A cysteine in a surface loop, the first of a CxxC pair typical of metal-binding proteins, marked this site on a putative mercury ion binding protein from Bacillota. The binder was an antibody Fv.

Target: MTTVKIAGMSCNHCVMGVKKALSAIPGIENLQVEIGAARLEGNVDLEAVKRAIEEEGYEVVEVA

Starting Fv: VH: QVQLKESGPGLVAPSQSLSITCTVSGFSFTYYVHHWVRQPPGKGLEWLGIIDAKDSAYYDSALMSRLSISKDNSKSQVFLKMNSLQSTDTAMYYCASNLHIVDLAEDYWGQGTLVTVSA VL: DVLMTQTPLSLPVSLGDQASISCRSSQILQFDDGIDLLEWYLQKPGQSPKLLIYKASNLASGVPDRFSGSGSGTDFTLKISGVEAEDLGVYYCFQQGFEPATFGGGTQLEIK

Computed backbone of the complex, before any changes:
């Protein structure tokens, strides 16, 4: 399980936007998004995840 | 050290527009979201709106037709514009910058700037 | 819009007393994952607001542990054990999970 810490999210709309963007990435399983984080499993291209989040306008602060 | 400072016009005539600039220093501007909050004299806090890291702005539903929030990352500035001012818009105007990560909440406020709307 | 109702409006206390402030929302604040996005702020006289509690019960950095937050759903409480003079001011609850974000009407804590 990978936790992506995200800055710039302010409300529930931000969660929906990130969920939609990450759902389009192949290989992600068990996606959970909350204000401040995305948690995901699977064989995941983390650069694609970071890029998708940043294209939504948010900042990836840490990947663990 | 973190500082936020609002700079506004002070006195404004009715029906005119308000512009306030919030200048931010002491932290990485791009990680934070920015709120505008006002407080009429002797009254409580009123949330006006927010601009997030992707430059999307959201507003109080009653005021949204009169409000515009924007920012300039290169200058670390957040802007509030409000049109068609009335005497009921007289208030202390605050900017606040906020970072919400799953295990941390940081919150910084400016000192506020008083805007008085009078004929 | 989510209405945040605070009681009491004014709370006179003696130093060292326990104080309790209530905040009630017009709808359940829990989102998808069961987290209440409810905050408490203190505005001391002549100062800007300062965050005390986030996510209903988490102490913000540098806030003394005599402050505690509790509650869930629609009913939230801020408690101060052993009130000190520096605690004087107006306390606000705030929700920002549902747009538009909304403040409560405020509770003035004053020493009698």
């Amino acid at each position: 399980m990978t936790t992506v810490k995200i800055a710039g999210m302010s409300c529930n709309h931000c969660v929906m936007g990130v969920k939609k963007a990450l759902s389009a990435i192949p290989g992600i399983e068990n996606l959970q998004v909350e204000i401040g984080a995305a948690r995901l499993e699977g064989n995941v291209d983390l650069e694609a995840v970071k890029r998708a989040i940043e294209e939504e306008g948010y900042e990836v602060v840490e990947v663990a | 050290q973190v500082q936020l400072k609002e700079s506004g016009p002070g006195l404004v005539a009715p029906s005119q527009s308000l512009s306030i600039t919030c200048t931010v220093s002491g932290f990485s501007f791009t990680y934070y979201v920015h709120h505008w909050v006002r407080q009429p004299p002797g009254k409580g806090l009123e949330w006006l709106g927010i601009i997030d890291a992707k430059d999307s702005a959201y507003y109080d539903s009653a005021l949204m037709s009169r409000l515009s929030i924007s920012k300039d990352n290169s200058k670390s500035q957040v802007f509030l514009k409000m049109n068609s001012l009335q005497s009921t818009d007289t208030a202390m105007y605050y900017c606040a910058s906020n970072l919400h990560i799953v295990d941390l909440a940081e919150d910084y406020w400016g000192q506020g700037t008083l805007v008085t709307v009078s004929a | 819009d989510v209405l945040m109702t605070q009681t009491p409006l004014s709370l006179p206390v003696s130093l060292g007393d326990q104080a309790s402030i209530s905040c009630r929302s017009s709808q359940i604040l829990q989102f998808d994952d069961g987290i209440d996005l409810l905050e408490w702020y203190l505005q001391k006289p002549g100062q800007s607001p300062k965050l005390l509690i986030y996510k209903a019960s988490n102490l913000a950095s540098g806030v003394p542990d005599r402050f505690s937050g509790s509650g869930s759903g629609t009913d939230f409480t801020l408690k101060i054990s052993g009130v000190e003079a520096e605690d004087l001011g107006v306390y606000y609850c705030f929700q920002q999970g549902f747009e538009p974000a909304t403040f409560g009407g405020g509770t003035q804590l004053e020493i009698k």

All structures and outcomes here are model predictions, and experiments might show something different. H: and L: mark heavy and light chain residues, numbered sequentially along each chain, while target residues have no prefix. Each step mutated the parent, the best design up to that point.

## Step 1: L:L37Y

L:L37, in CDR-L1, rested against target loop residue I35. With L:L37Y in place, predicted binding rose, and this became the parent. The tyrosine kept that packing and added a hydrogen bond to the I35 backbone, probably helping to seat the light chain, which also gained bonds to S10 and N12.

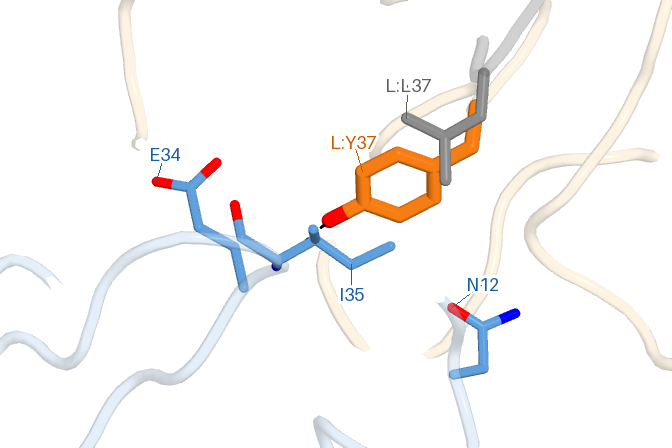
L:L37Y beside N12, E34 and I35, with the old side chain gray, the new one orange and target residues blue. Here and below, any dashes link polar atoms that lie close in one sampled model; the text goes by what most predictions agree on, which may be fewer bonds.

## Step 2: L:D33T/L:Y37D

L:D33 grazed V33, E34 and I35, while L:Y37 held I35. For this variant, computed affinity held steady. The aspartate still packed on I35 but lacked the hydrogen bond. L:K55 now bonded to that backbone, perhaps compensating.

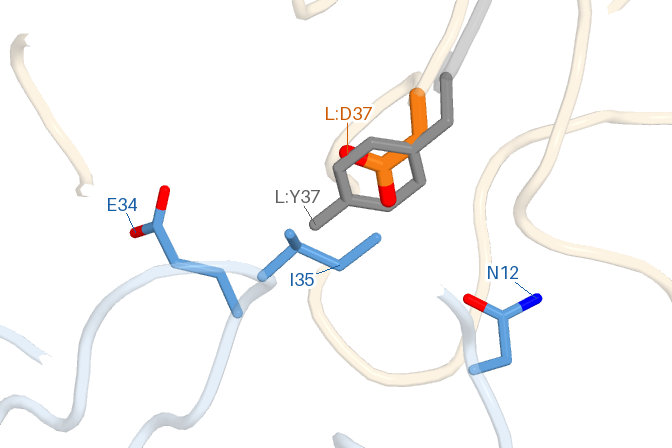
L:Y37D with N12, E34 and I35.

## Step 3: H:V33L/L:D33L/L:E99N

H:V33 lay on G8 and S10, L:D33 was peripheral, and L:E99 touched C11. Together, the mutations neither helped nor hurt modelled binding. The leucines reached M9 and Q32 and the asparagine kept C11, but H:Y31 lost several contacts, possibly cancelling any gain.

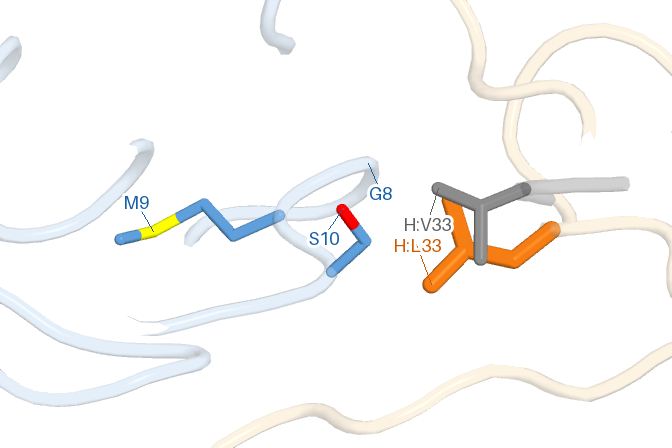
H:V33L with G8, M9 and S10.

## Step 4: H:I101V/H:V102L/L:G97L

In CDR-H3, H:I101 covered K5 and V61, and H:V102 covered K5 and A37. L:G97 bonded to N12 through its backbone. With all three replaced, predicted binding fell. The model could not place the Fv reliably, leaving no contacts to identify the cause.

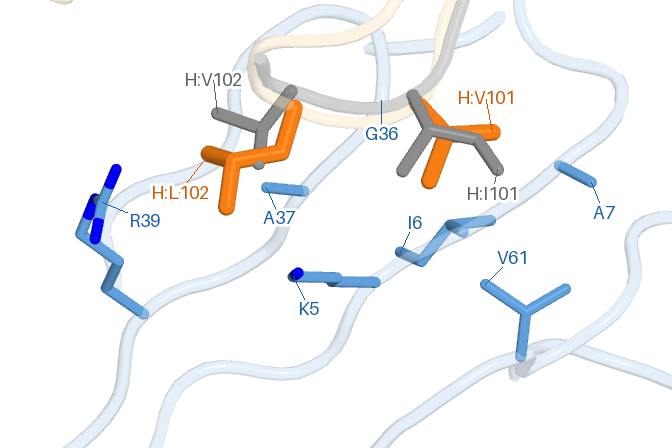
H:V102L and H:I101V near K5, A37 and V61.

## Step 5: H:Y31F

H:Y31, in CDR-H1, packed against A7, E59 and V61 and shared a backbone hydrogen bond with G8. For H:Y31F, expected affinity was essentially unchanged. Phenylalanine kept everything except V61, suggesting that the hydroxyl contributed little.

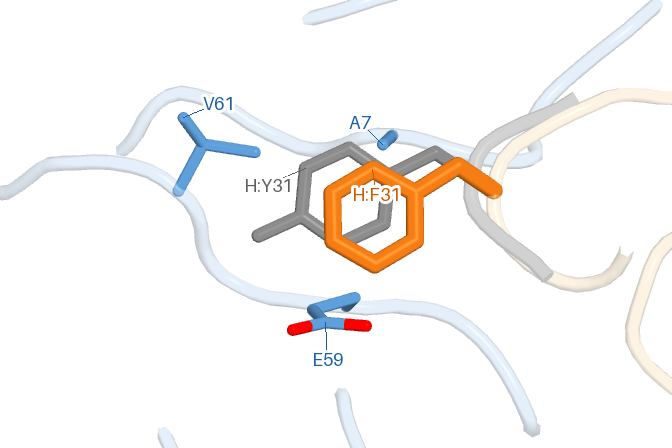
H:Y31F with A7, E59 and V61.

## Step 6: H:D52L/H:V102A/L:F98W

H:D52 skimmed the cysteine loop, L:F98 brushed N12, and H:V102 sat on K5 and A37. The combination had no clear effect on computed binding. Leucine and tryptophan remained marginal, while alanine gave up A37 and made a backbone hydrogen bond with G36, apparently an even trade overall.

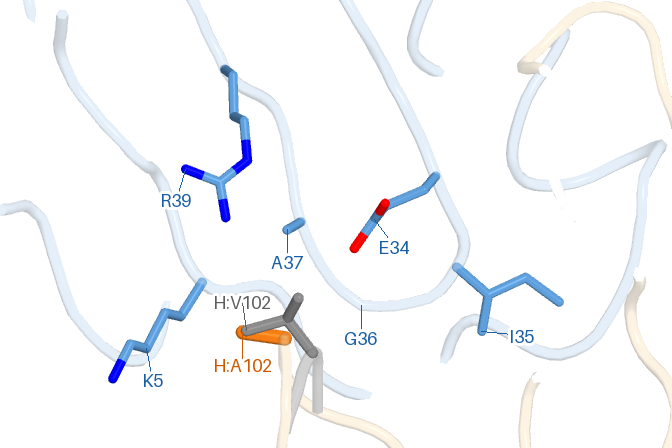
H:V102A near K5, G36 and A37.

## Step 7: H:V33P/L:K55D

H:V33 contacted G8 and S10, and L:K55, in CDR-L2, formed a salt bridge with E34. With both mutations in place, predicted binding fell sharply, and no dependable pose emerged. Aspartate might have repelled E34, or proline might have distorted CDR-H1; the two were not separated.

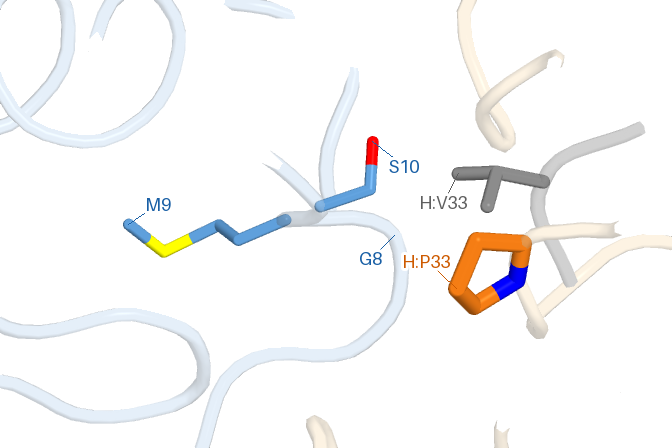
H:V33P with G8, M9 and S10.

## Step 8: H:A53V/L:G97F

H:A53, in CDR-H2, touched G8, and L:G97, in CDR-L3, offered only backbone to N12. For this pair, modelled affinity improved greatly, making it the parent. Valine extended to Y58, and phenylalanine packed against C11, N12, V15 and I35 while keeping a backbone bond to N12. Covering that largely nonpolar patch plausibly outweighed contacts lost by H:Y31, though either mutation could have contributed.

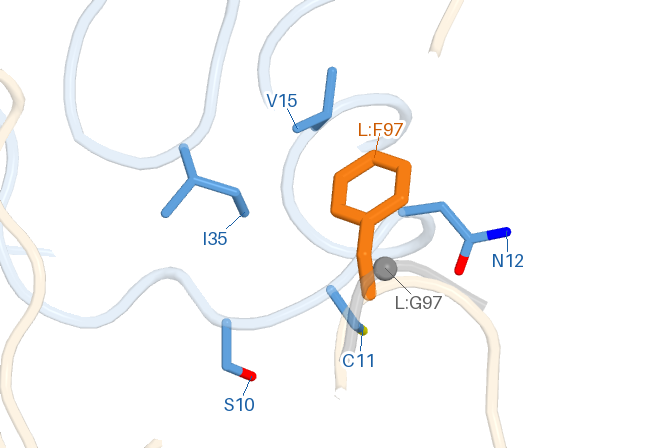
L:G97F among S10, C11, N12, V15 and I35.

## Step 9: H:Y31H/H:D103R/L:F98L

H:Y31 now leaned only on E59, H:D103 paired with K5, and L:F98 grazed N12. These mutations hurt predicted binding. Histidine added a hydrogen bond to E59 and leucine stayed marginal, but arginine found no stable partner. Putting a positive charge near K5 may have been the cost.

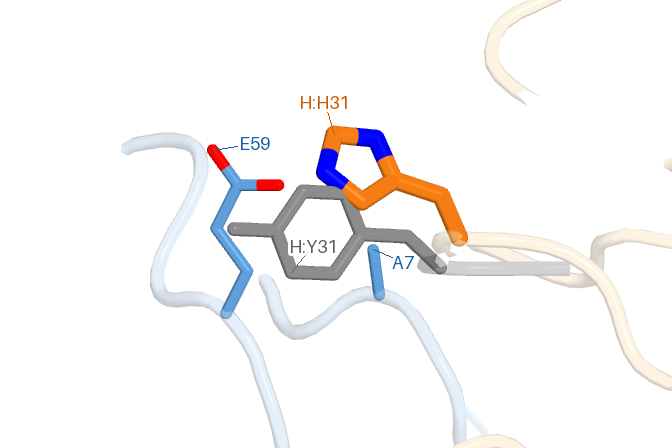
H:Y31H with A7 and E59.

## Step 10: H:Y31F/L:Y37T

H:Y31 touched E59, and L:Y37 both packed on and bonded to I35. With these two replaced, computed binding dropped steeply. H:F31 kept E59, but threonine scarcely reached I35, and L:F97 lost C11, V15 and I35. Since H:Y31F alone had been neutral earlier, threonine was the likelier cause, perhaps by leaving L:F97 unsupported.

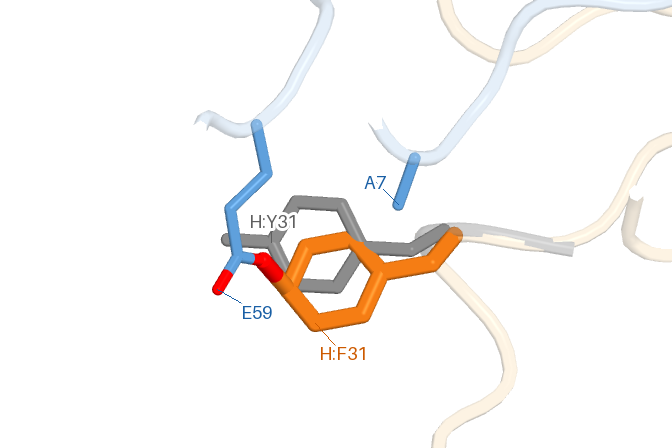
H:Y31F with A7 and E59.

## Step 11: H:Y31M/H:V33I/L:F97R

H:Y31 met E59, H:V33 met S10, and L:F97 covered the patch around V15. For this variant, predicted affinity declined severely. Methionine added A7 and isoleucine added G8, but arginine retained only a backbone bond to N12, and L:E99 lost C11 and H13. A charged side chain probably suited that nonpolar patch poorly.

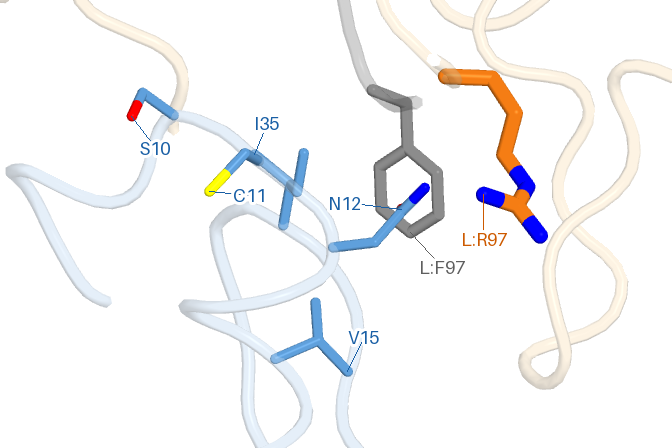
L:F97R near C11, N12, V15 and I35.

## Step 12: H:Y31L/H:V102A/L:D32E

H:Y31 touched E59, H:V102 packed on K5 and A37 and bonded to G36, and L:D32 paired with helix residue K19. The set helped modelled binding and became the parent. Leucine added A7, alanine kept K5 and G36, and glutamate preserved the K19 salt bridge. H:D103 lost its bridge to K5, so the contacts did not clearly explain the gain.

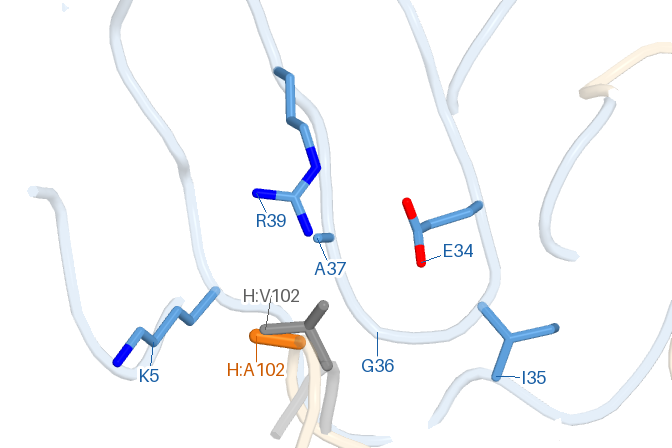
H:V102A near K5, G36 and A37.

## Step 13: H:V33N/H:A105V/L:Q96H

H:V33 rested on S10, H:A105 had no lasting contact, and L:Q96 brushed S10 and C11. With the three mutations in place, predicted binding stayed level. Asparagine and histidine bonded to the backbones of G8 and S10, while valine remained uninvolved. Lost contacts with A7, N12 and I35 may have offset the new bonds.

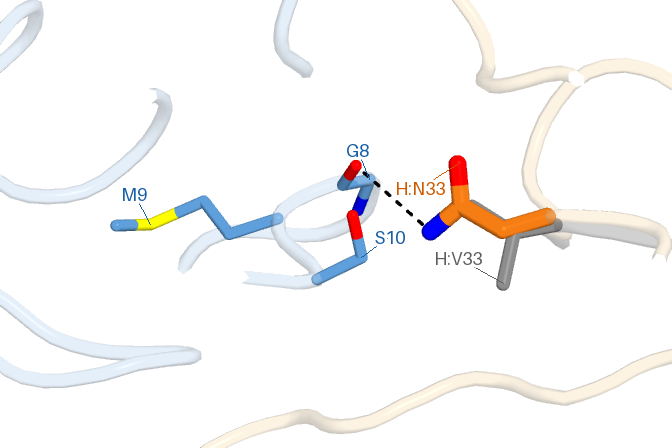
H:V33N with G8, M9 and S10.

## Step 14: H:H100R

H:H100, in CDR-H3, packed against I35. For H:H100R, computed affinity held steady. Arginine only skimmed I6, M9, I35 and G36, suggesting that the histidine's packing was dispensable.

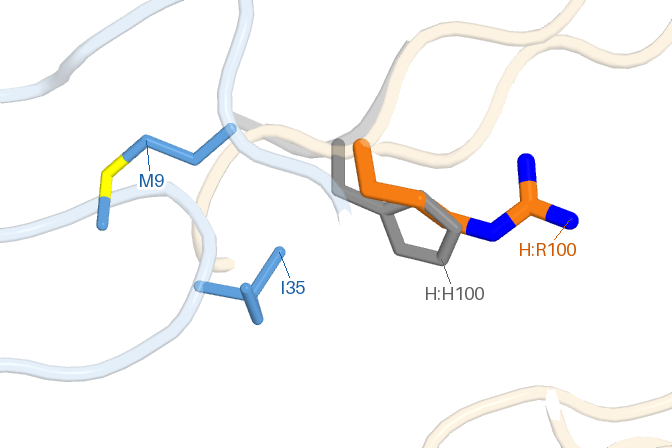
H:H100R with M9 and I35.

## Step 15: H:V33H/H:D103Q

H:V33 touched S10, and H:D103 now sat near the like charge of E34. The pair badly hurt predicted binding. Histidine packed along G8 to S10 and bonded to the M9 backbone, glutamine grazed K5, and H:L31 lost A7. These contacts did not account for so large a drop.

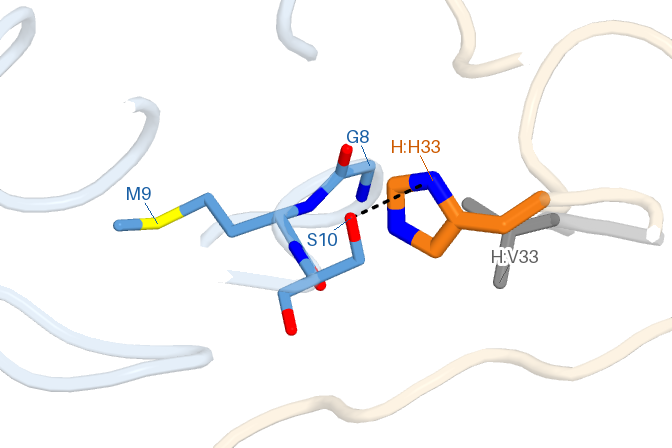
H:V33H with G8, M9 and S10.

## Step 16: H:L99Y/H:I101T

H:L99 lay on A7, and H:I101 spanned strand residues K5, A7 and V61. With both replaced, modelled binding fell. Each new residue touched only A7, and H:A102 also lost K5. Thinner nonpolar coverage of the strands probably mattered more than the restored bridge between H:D103 and K5.

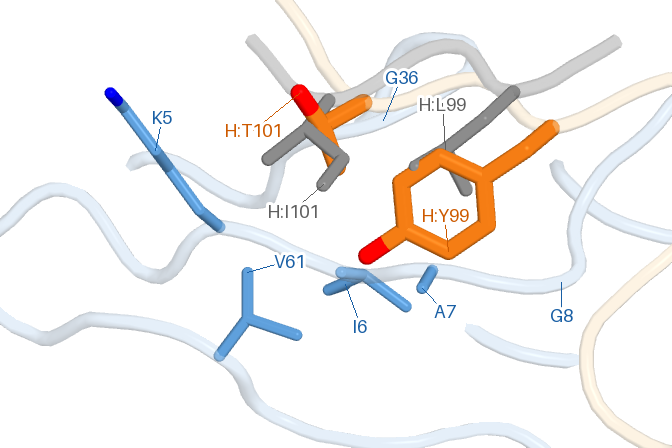
H:I101T and H:L99Y near K5, A7 and V61.

## Step 17: L:F31D

L:F31, in CDR-L1, lay along helix residues N12, V15 and M16. For L:F31D, predicted affinity declined. Aspartate abandoned the helix and only brushed V33, while L:F97 lost V15. The two rings had probably shielded that surface together.

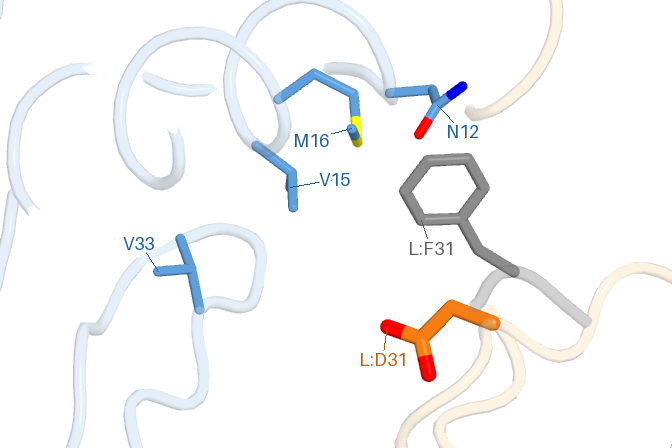
L:F31D with N12, V15, M16 and V33.

## What the predictions favored

The best design came from step 12 and carried H:Y31L/H:A53V/H:V102A and L:D32E/L:L37Y/L:G97F. Its interface was modelled confidently, and its predicted binding far exceeded that of the starting Fv.

Final Fv: VH: QVQLKESGPGLVAPSQSLSITCTVSGFSFTLYVHHWVRQPPGKGLEWLGIIDVKDSAYYDSALMSRLSISKDNSKSQVFLKMNSLQSTDTAMYYCASNLHIADLAEDYWGQGTLVTVSA VL: DVLMTQTPLSLPVSLGDQASISCRSSQILQFEDGIDYLEWYLQKPGQSPKLLIYKASNLASGVPDRFSGSGSGTDFTLKISGVEAEDLGVYYCFQQFFEPATFGGGTQLEIK

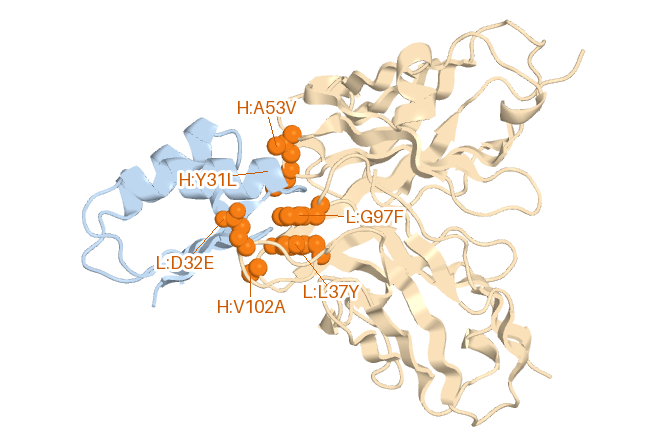
The whole final complex, with the target pale blue, the binder pale orange and side chains that differ from the start as orange spheres.

The predictions chiefly favored aromatic cover for C11, N12, V15, M16 and I35, supplied by L:F97 and L:F31, with L:Y37 packing and bonding at I35. On the heavy chain, they favored aliphatic residues: H:I101 and H:L31 over the strands, H:V53 against G8 and Y58, and a small H:A102 beside G36. The best design also paired an acid at L:32 with K19 and a base at L:55 with E34.

Changes to avoid were charges at L:31 or L:97 and, on evidence from combined mutations, threonine at L:37 or H:101, charge reversal at L:55 or H:103, and proline or histidine at H:33. Extra hydrogen bonds alone did not reliably improve predicted binding.